The target was a bacterial 3D domain-containing protein.

Target sequence: MSVVTVTAYHPGVDGGHHLKGVTASGKKVKEGIVAVSRDVERNLNLDFGERVLLHGLGVFEFQDRMNARCHRKVDIFMKCKQKARRFGVKRHVVLVKLV

Starting antibody Fv, numbered sequentially along each chain: VH: EVQLQQPGPVLVKPGPSVKISCKASGFTFTKKSIHWVKQSHGKSLEWIGLVDPLISAAYYNQQFKGKATLTVDTSSSTAYMDLNSLTSEDSAVYYCTRYEVENSYFDVWGTGTTVTVSS VL: QIVLTQSPALMAASPGEKVTITCSVSSSISSNDLHWYQQKSETSPKPWIYGTSNLASGVPVRFSGSGSGTSYSLTISSMEAEDAATYYCQQSYDEPLTFGGGTKLEIK

Predicted starting complex, target first:
């Protein structure tokens, strides 16, 4: 497991690194996907398309990567710009890989 | 009703270990992390760590690594804390508590277990 | 680690008095990560105020919270006997999670 900080993003915002709405896996962004920091990807041995549980937040599909400077972070894709803005920052969230 | 039930007071000798239970009811046990907190003499509160009930994995405050071991039994919806190498400094009230991730606070507290390590 | 310093450690107030309890944080944190718990003698702590200013379920409206950065407070607009308790601030901004030393509030 990893203990992570969770944020949310919406495509078309510079902070997301997802110009044109395409993930690092080459898929179109959609509800239910997450970007994960490289250290968490390695710690959990995650492959694109695998599912993860964020305790208290739900089940998500790993399809994207965060900036290499990020540590212990997960970024949830949200279709709604206002929902992404209102999401805020969730701290000390338990993240587990689902098999 | 959401509850975390802990045993009543325990009196133990220095040296051996004690294991404290925390039985959850009224919510899906595997979807929430359980944290543990030490309260010395009804004053200071110290965070011990957390356990993930789904995979039985623990994450510790460095100050409690080697002192506390956090485990779960998902079949009984019960979290456990094992305190080893007991000394008088381990005498405290120990709480299990549920972490509310949306707002990052402890929303449900266990009934508390007073551990008294006799000299 | 982030140190929370509560002031005063002990105080008393008469019924109807305004009460203010402070929590000083050793480095700036998000106000969404500063919380208050009420603990009465021989009982478990109860969530009281979360995210600086949000009242937990069942908390009387005479309670309020405010603050930002390194300075936070809990205020009771008019003291009642049932408000006599110890109040703890707690931060979830950084690891380890830490608590203030508590403020014991007594009724005169």
């Amino acid at each position: 497991m990893s203990v992570v900080t969770v944020t949310a993003y919406h495509p078309g915002v510079d902070g997301g690194h997802h110009l044109k709405g395409v993930t690092a896996s080459g898929k179109k962004v959609k509800e239910g996907i997450v970007a994960v920091s490289r250290d968490v990807e390695r710690n959990l041995n995650l492959d694109f398309g695998e599912r993860v549980l964020l305790h208290g937040l739900g089940v998500f599909e790993f399809q994207d990567r965060m900036n290499a400077r990020c540590h212990r972070k997960v970024d949830i894709f949200m279709k709604c710009k206002q929902k992404a803005r209102r999401f805020g920052v969730k701290r000390h969230v338990v993240l587990v890989k689902l098999v | 009703e959401v509850q975390l039930q802990q045993p009543g007071p325990v009196l133990v000798k220095p040296g051996p270990s004690v294991k404290i239970s925390c039985k959850a009811s009224g919510f899906t046990f595997t979807k929430k992390s359980i944290h543990w907190v030490k309260q010395s003499h009804g004053k200071s509160l110290e965070w011990i760590g957390l356990v993930d009930p789904l995979i039985s994995a623990a994450y510790y405050n460095q100050q409690f690594k080697g002192k506390a071991t956090l485990t779960v039994d998902t079949s009984s919806s019960t979290a456990y804390m094992d305190l080893n190498s007991l000394t008088s400094e381990d005498s405290a009230v120990y709480y299990c508590t549920r972490y509310e991730v949306e707002n990052s606070y402890f929303d449900v507290w266990g009934t508390g277990t007073t551990v008294t390590v006799s000299s | 680690q982030i140190v929370l310093t509560q002031s005063p450690a002990l105080m008393a107030a008469s019924p109807g008095e305004k009460v203010t309890i402070t929590c000083s944080v050793s480095s700036s944190i998000s106000s969404n990560d500063l919380h208050w718990y009420q603990q009465k003698s021989e009982t478990s702590p109860k969530p009281w105020i979360y995210g600086t200013s949000n009242l937990a379920s069942g908390v009387p409206v005479r309670f309020s919270g405010s603050g930002s950065g390194t300075s936070y407070s809990l205020t009771i607009s008019s003291m009642e006997a049932e408000d006599a308790a110890t109040y703890y601030c707690q931060q979830s901004y950084d690891e380890p999670l830490t608590f203030g030393g508590g403020t014991k509030l007594e009724i005169k």

All structures and binding effects reported here, however plausible, were computed rather than measured.

## Variant 1: VH K32Y

In silico, VH K32Y did not appreciably alter affinity. In CDR-H1, lysine and tyrosine alike only grazed target His55, so the aromatic ring added little. VL Asp33 gained packing against target Arg91, but the starting design remained the current lead.

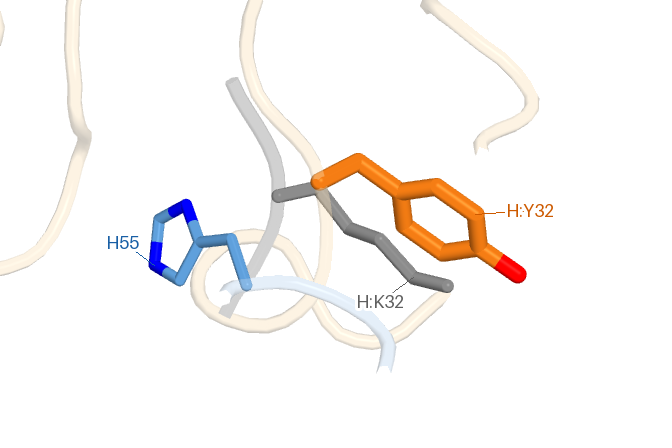
VH K32Y near target His55, with the old side chain gray, the new one orange and target residues blue. Only one of the repeated predictions is pictured each time, with dashes for its possible hydrogen bonds; a bond that most other predictions lack is treated as absent in the text.

## Variant 2: VL S92F

VL S92F, within CDR-L3, was predicted to strongly disfavor binding. The serine had hydrogen-bonded through its backbone to target His92, whereas the variant could not be placed reliably on the target. Phenylalanine offers the same backbone groups, so its bulk was the likely problem. Serine was kept.

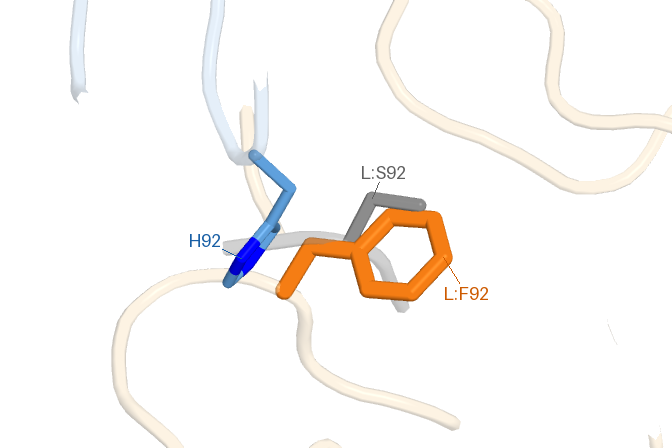
VL S92F beside target His92.

## Variant 3: VH Y59G

Once VH Y59G was introduced, the Fv became a much weaker binder in the model. In CDR-H2, the tyrosine had rested against target Val3 and hydrogen-bonded to target Arg72. No dependable complex emerged with glycine, probably because it removed that side-chain surface and loosened the backbone. Tyrosine was retained.

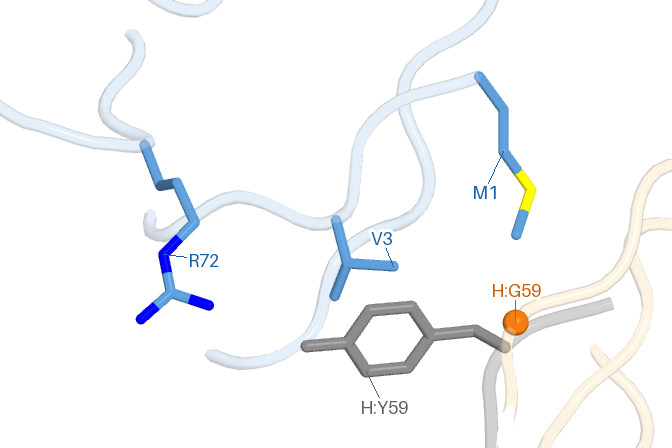
VH Y59G with target Met1, Val3 and Arg72.

## Variant 4: VH V101L and S104N

VH V101L with S104N gave a much better predicted binder. Both lie in CDR-H3. Val101 had contacted target Gly56, Leu57 and Val93; the longer leucine kept Leu57 and Val93 and traded Gly56 for Lys90. Ser104 had only brushed target Arg91, whereas asparagine lay against it and hydrogen-bonded to the backbone of target Val89 and Arg91.

Elsewhere, VH Leu54 gained contact with target His55, while VL Asp33 packed against target Arg91 and VL Tyr93 formed a backbone hydrogen bond to it. Better nonpolar filling and an amide able to reach the target's strand could both have helped, but their contributions were not separated. The pair became the current lead.

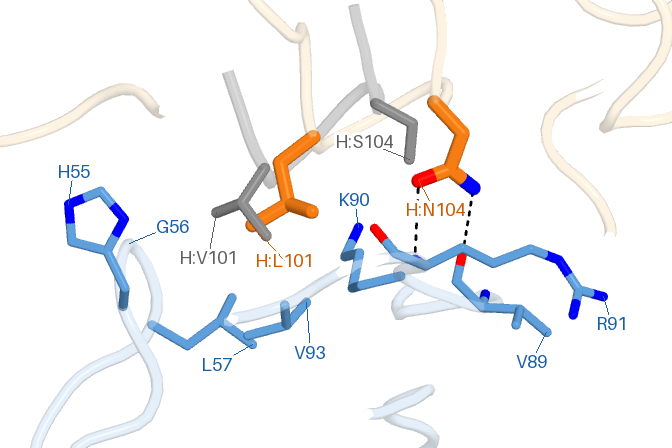
VH V101L and S104N with target Gly56, Leu57, Val89, Lys90, Arg91 and Val93.

## Variant 5: VH K32Y

Retested on the new lead, VH K32Y left computed affinity essentially unchanged. Either side chain again made only marginal contact with target His55, and VH Leu54 gained contact with target Leu53 to no evident benefit. The substitution was not adopted.

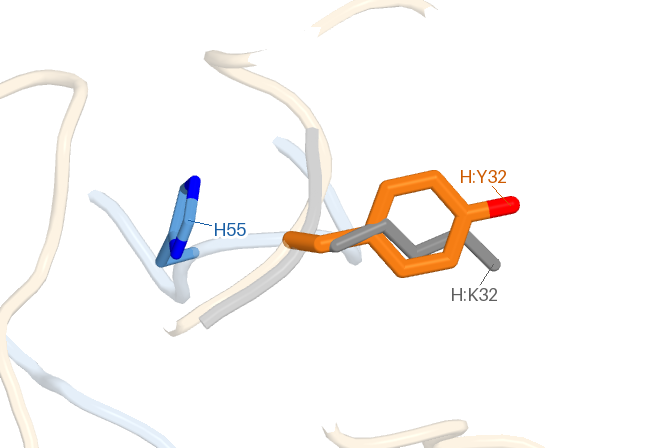
VH K32Y near target His55.

## Variant 6: VH L101R

VH L101R in CDR-H3 strongly disfavored binding in the model. Leucine had nestled against target Leu57, Lys90 and Val93, but arginine yielded no trustworthy binding geometry. A long, positively charged side chain probably suited neither the nonpolar patch nor the neighboring target lysine. Leucine stayed.

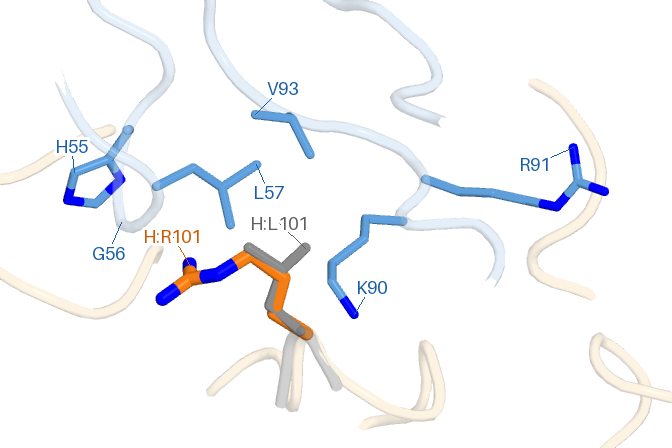
VH L101R with target residues including Leu57, Lys90 and Val93.

## Variant 7: VL D33Y

With VL D33Y introduced, the Fv was expected to bind far more weakly. The CDR-L1 aspartate had packed against target Arg91 and formed a salt bridge with it, and the variant's position on the target was uncertain. Lost charge pairing, added bulk or both may have been responsible. Aspartate was kept.

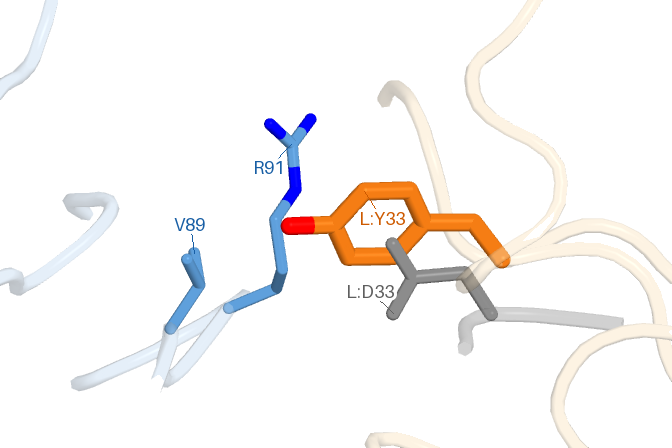
VL D33Y with target Val89 and Arg91.

## Variant 8: VL D94N

VL D94N brought no real change in predicted binding. The CDR-L3 aspartate had formed a salt bridge with target Arg72, whereas the neutral asparagine merely skimmed target His92. That bridge appeared dispensable, perhaps because VL Glu95 could also pair with the same arginine. The current lead stood.

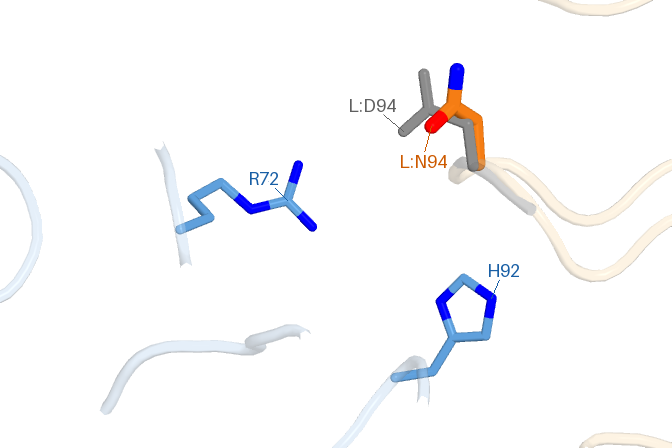
VL D94N with target Arg72 and His92.

## Variant 9: VH E102Y

In silico, VH E102Y lowered affinity. A salt bridge from CDR-H3 to target Lys90 gave way to simple packing against that lysine, and neighboring VH Leu101 shifted its contact from target Val93 to Gly56. The ring apparently did not compensate for the lost charge pair and altered packing, and glutamate was retained.

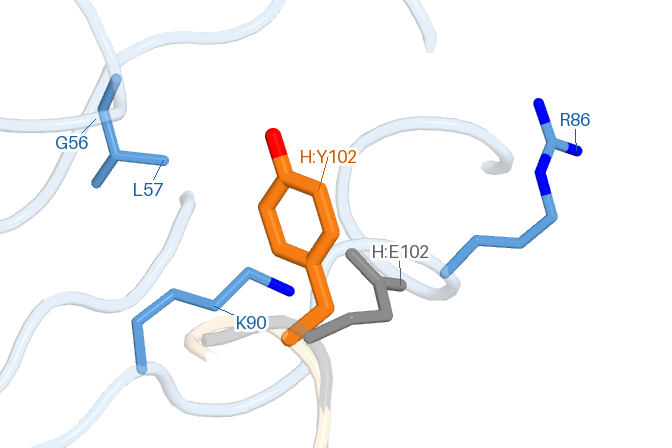
VH E102Y with target Gly56, Leu57, Arg86 and Lys90.

## Variant 10: VH L101Y

VH L101Y was predicted to disfavor binding. Tyrosine kept contact with target Val93 and added a hydrogen bond to target His55, but lost the leucine's packing against target Leu57 and Lys90. Together with the arginine result, this suggested a site better suited to a compact aliphatic side chain. Leucine was kept.

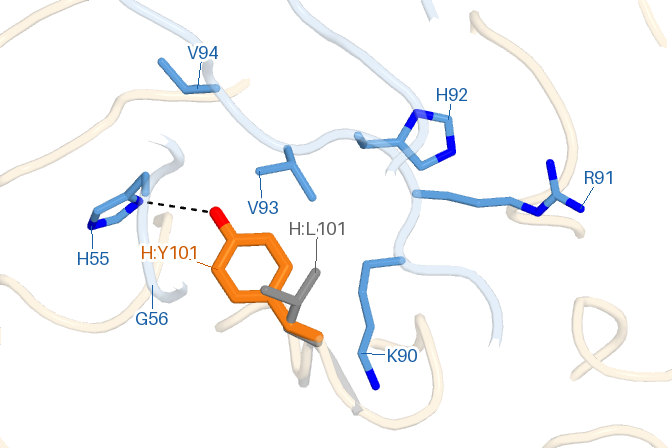
VH L101Y with target residues including His55, Lys90 and Val93.

## Variant 11: VH A58Y

Once VH A58Y was introduced, modelled binding weakened. Both residues at this CDR-H2 position had only slight contact with target Met1, so the contacts did not explain the decline. Alanine remained.

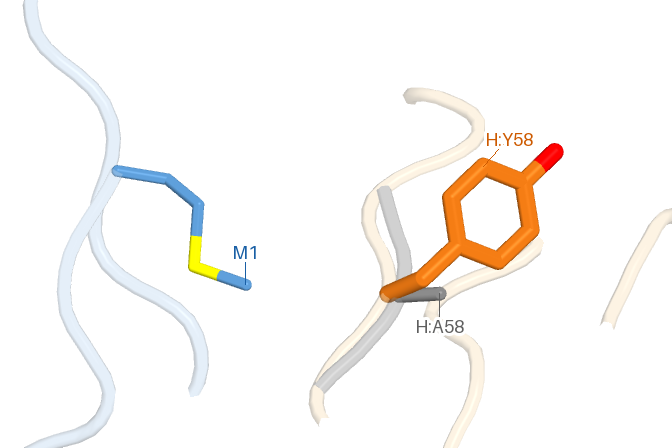
VH A58Y near target Met1.

## Variant 12: VH T30I

VH T30I made little difference to predicted binding. This CDR-H1 position hydrogen-bonded to target His55 through its backbone with either residue, which probably explains the tolerance. VH Leu54 gained contact with target Leu53, but the current lead was unchanged.

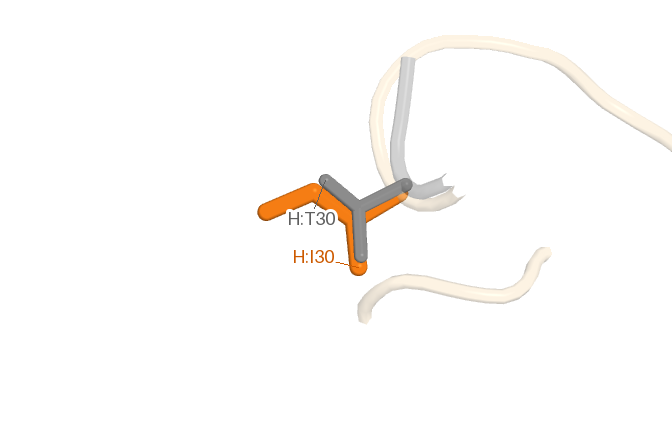
VH T30I, with no target residue close enough to be drawn.

## Variant 13: VH D52S

In silico, VH D52S raised affinity. Like aspartate, serine in CDR-H2 hydrogen-bonded to target His55 and lay against target His55 and Val94, so the contacts alone did not account for the gain. A small hydroxyl side chain may have fitted this partly nonpolar spot more comfortably than a carboxylate. The variant became the current lead.

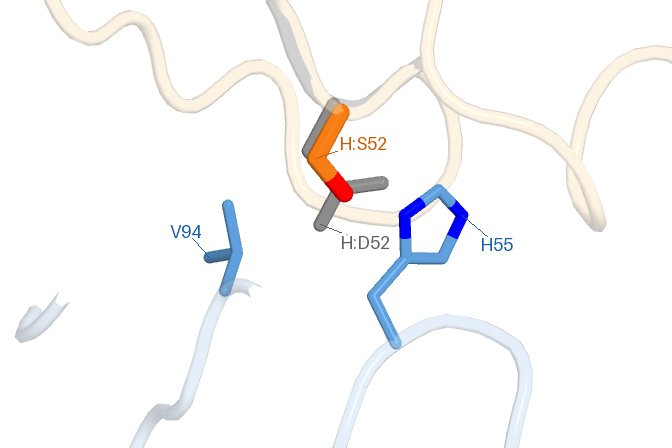
VH D52S with target His55 and Val94.

## Variant 14: VH S52N and VL D33E

Together, VH S52N and VL D33E were predicted to strongly disfavor binding. VL Glu33 preserved the packing and salt bridge with target Arg91. VH Asn52 still touched target Val94 but lost serine's hydrogen bond and packing with target His55.

Nearby, VH Pro53 gained contact with target His55, while VH Ile55 lost target Val94 and VH Tyr59 lost target Met1. The disturbance centered on CDR-H2, although this pair alone could not establish which substitution caused it. Neither was carried forward.

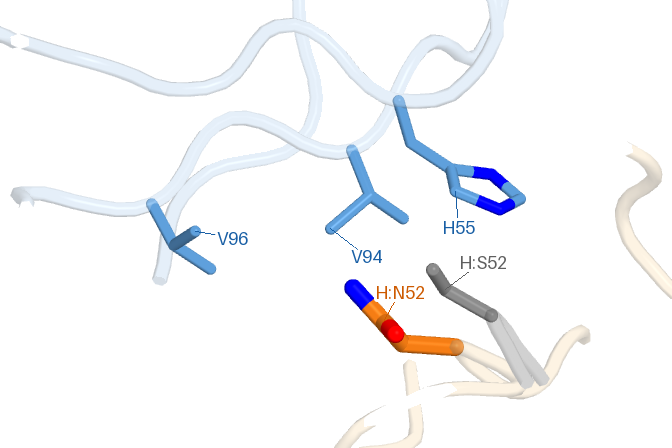
VH S52N with target His55, Val94 and Val96.

## Variant 15: VH I55V

Once VH I55V was introduced, the Fv became a tighter predicted binder. The CDR-H2 isoleucine had touched target Leu53, Val94 and Val96, whereas valine touched only Val96. VH Leu101 also gained contact with target Gly56. The reduced local contact did not explain the improvement, though a shorter side chain may have let the loops settle more favorably. This variant became the current lead.

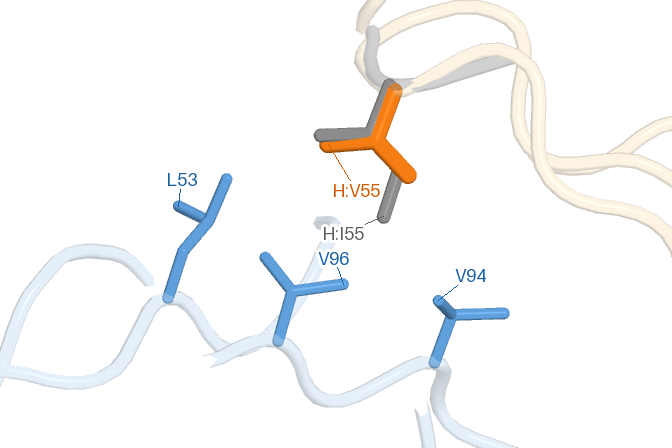
VH I55V with target Leu53, Val94 and Val96.

## Variant 16: VH S52N

VH S52N alone gave a much worse predicted binder. Asparagine this time retained the hydrogen bond to target His55 and the packing against target His55 and Val94, leaving no explanation in the contacts. Serine had outperformed both aspartate and asparagine, suggesting that small size mattered and neutrality alone was insufficient. This substitution could therefore have accounted for the decline in variant 14. Serine was kept.

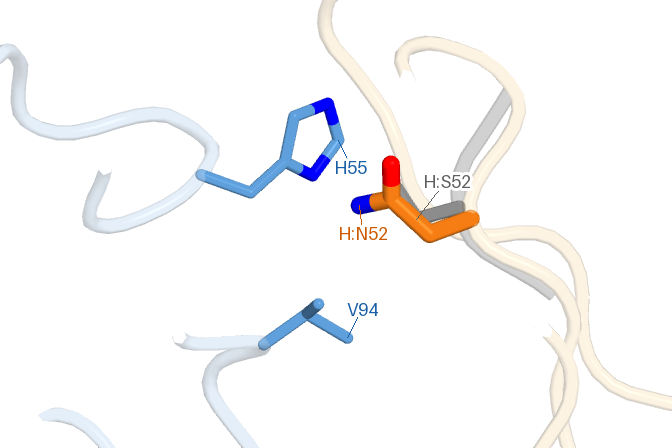
VH S52N with target His55 and Val94.

## Variant 17: VH S33T and E100N

In silico, VH S33T with E100N left affinity about the same. In CDR-H1, serine had grazed target His55, and threonine grazed Val94 as well. Position 100 in CDR-H3 made no persistent target contact with either residue.

VH Ser52 lost its packing against target His55, VH Glu102 its salt bridge with target Lys90, and VL Glu95 its hydrogen bond to target His92. Why these losses carried no apparent net cost was unclear. The pair was not adopted.

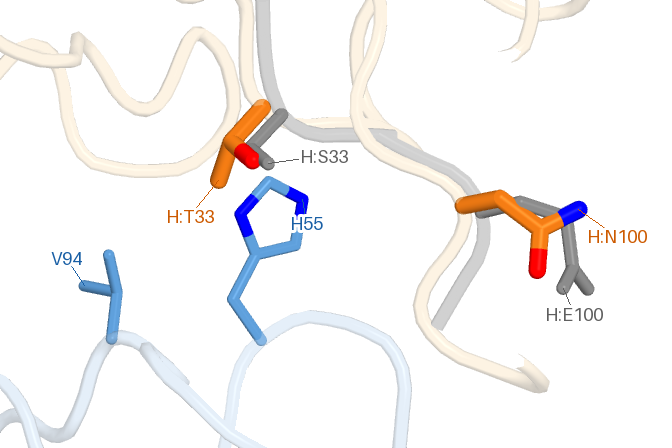
VH S33T and E100N with target His55 and Val94.

## Final design and target preferences

The best design was variant 15, carrying VH D52S, I55V, V101L and S104N. It had a confidently modelled interface and was predicted to bind far better than the starting Fv.

Final sequence: VH: EVQLQQPGPVLVKPGPSVKISCKASGFTFTKKSIHWVKQSHGKSLEWIGLVSPLVSAAYYNQQFKGKATLTVDTSSSTAYMDLNSLTSEDSAVYYCTRYELENNYFDVWGTGTTVTVSS VL: QIVLTQSPALMAASPGEKVTITCSVSSSISSNDLHWYQQKSETSPKPWIYGTSNLASGVPVRFSGSGSGTSYSLTISSMEAEDAATYYCQQSYDEPLTFGGGTKLEIK

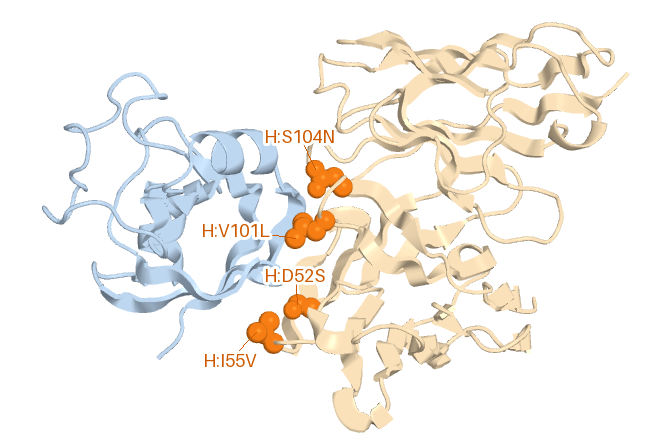
The final complex, with the target pale blue, the binder pale orange and side chains differing from the start as orange spheres.

The predictions favored a binder centered on the target strand from Lys90 to Val96 and the adjacent His55 to Leu57 segment. In CDR-H3, they favored aliphatic VH Leu101 against target Leu57 and Val93, together with VH Asn104 bonding to the target backbone at Val89 and Arg91. Acidic residues were preferred over tyrosine at VL position 33 and VH position 102, facing target Arg91 and Lys90. VH Tyr99 and VL Tyr93, Glu95 and Leu97, none of them varied, also surrounded target Arg91 and His92.

In CDR-H2, the predictions favored a small hydroxyl side chain at VH position 52, valine over isoleucine at 55, and retention of Tyr59 against the target's N-terminal strand. They argued against arginine or tyrosine at VH position 101, asparagine at VH position 52, glycine at VH position 59, and aromatic bulk at VH position 58 or VL position 92.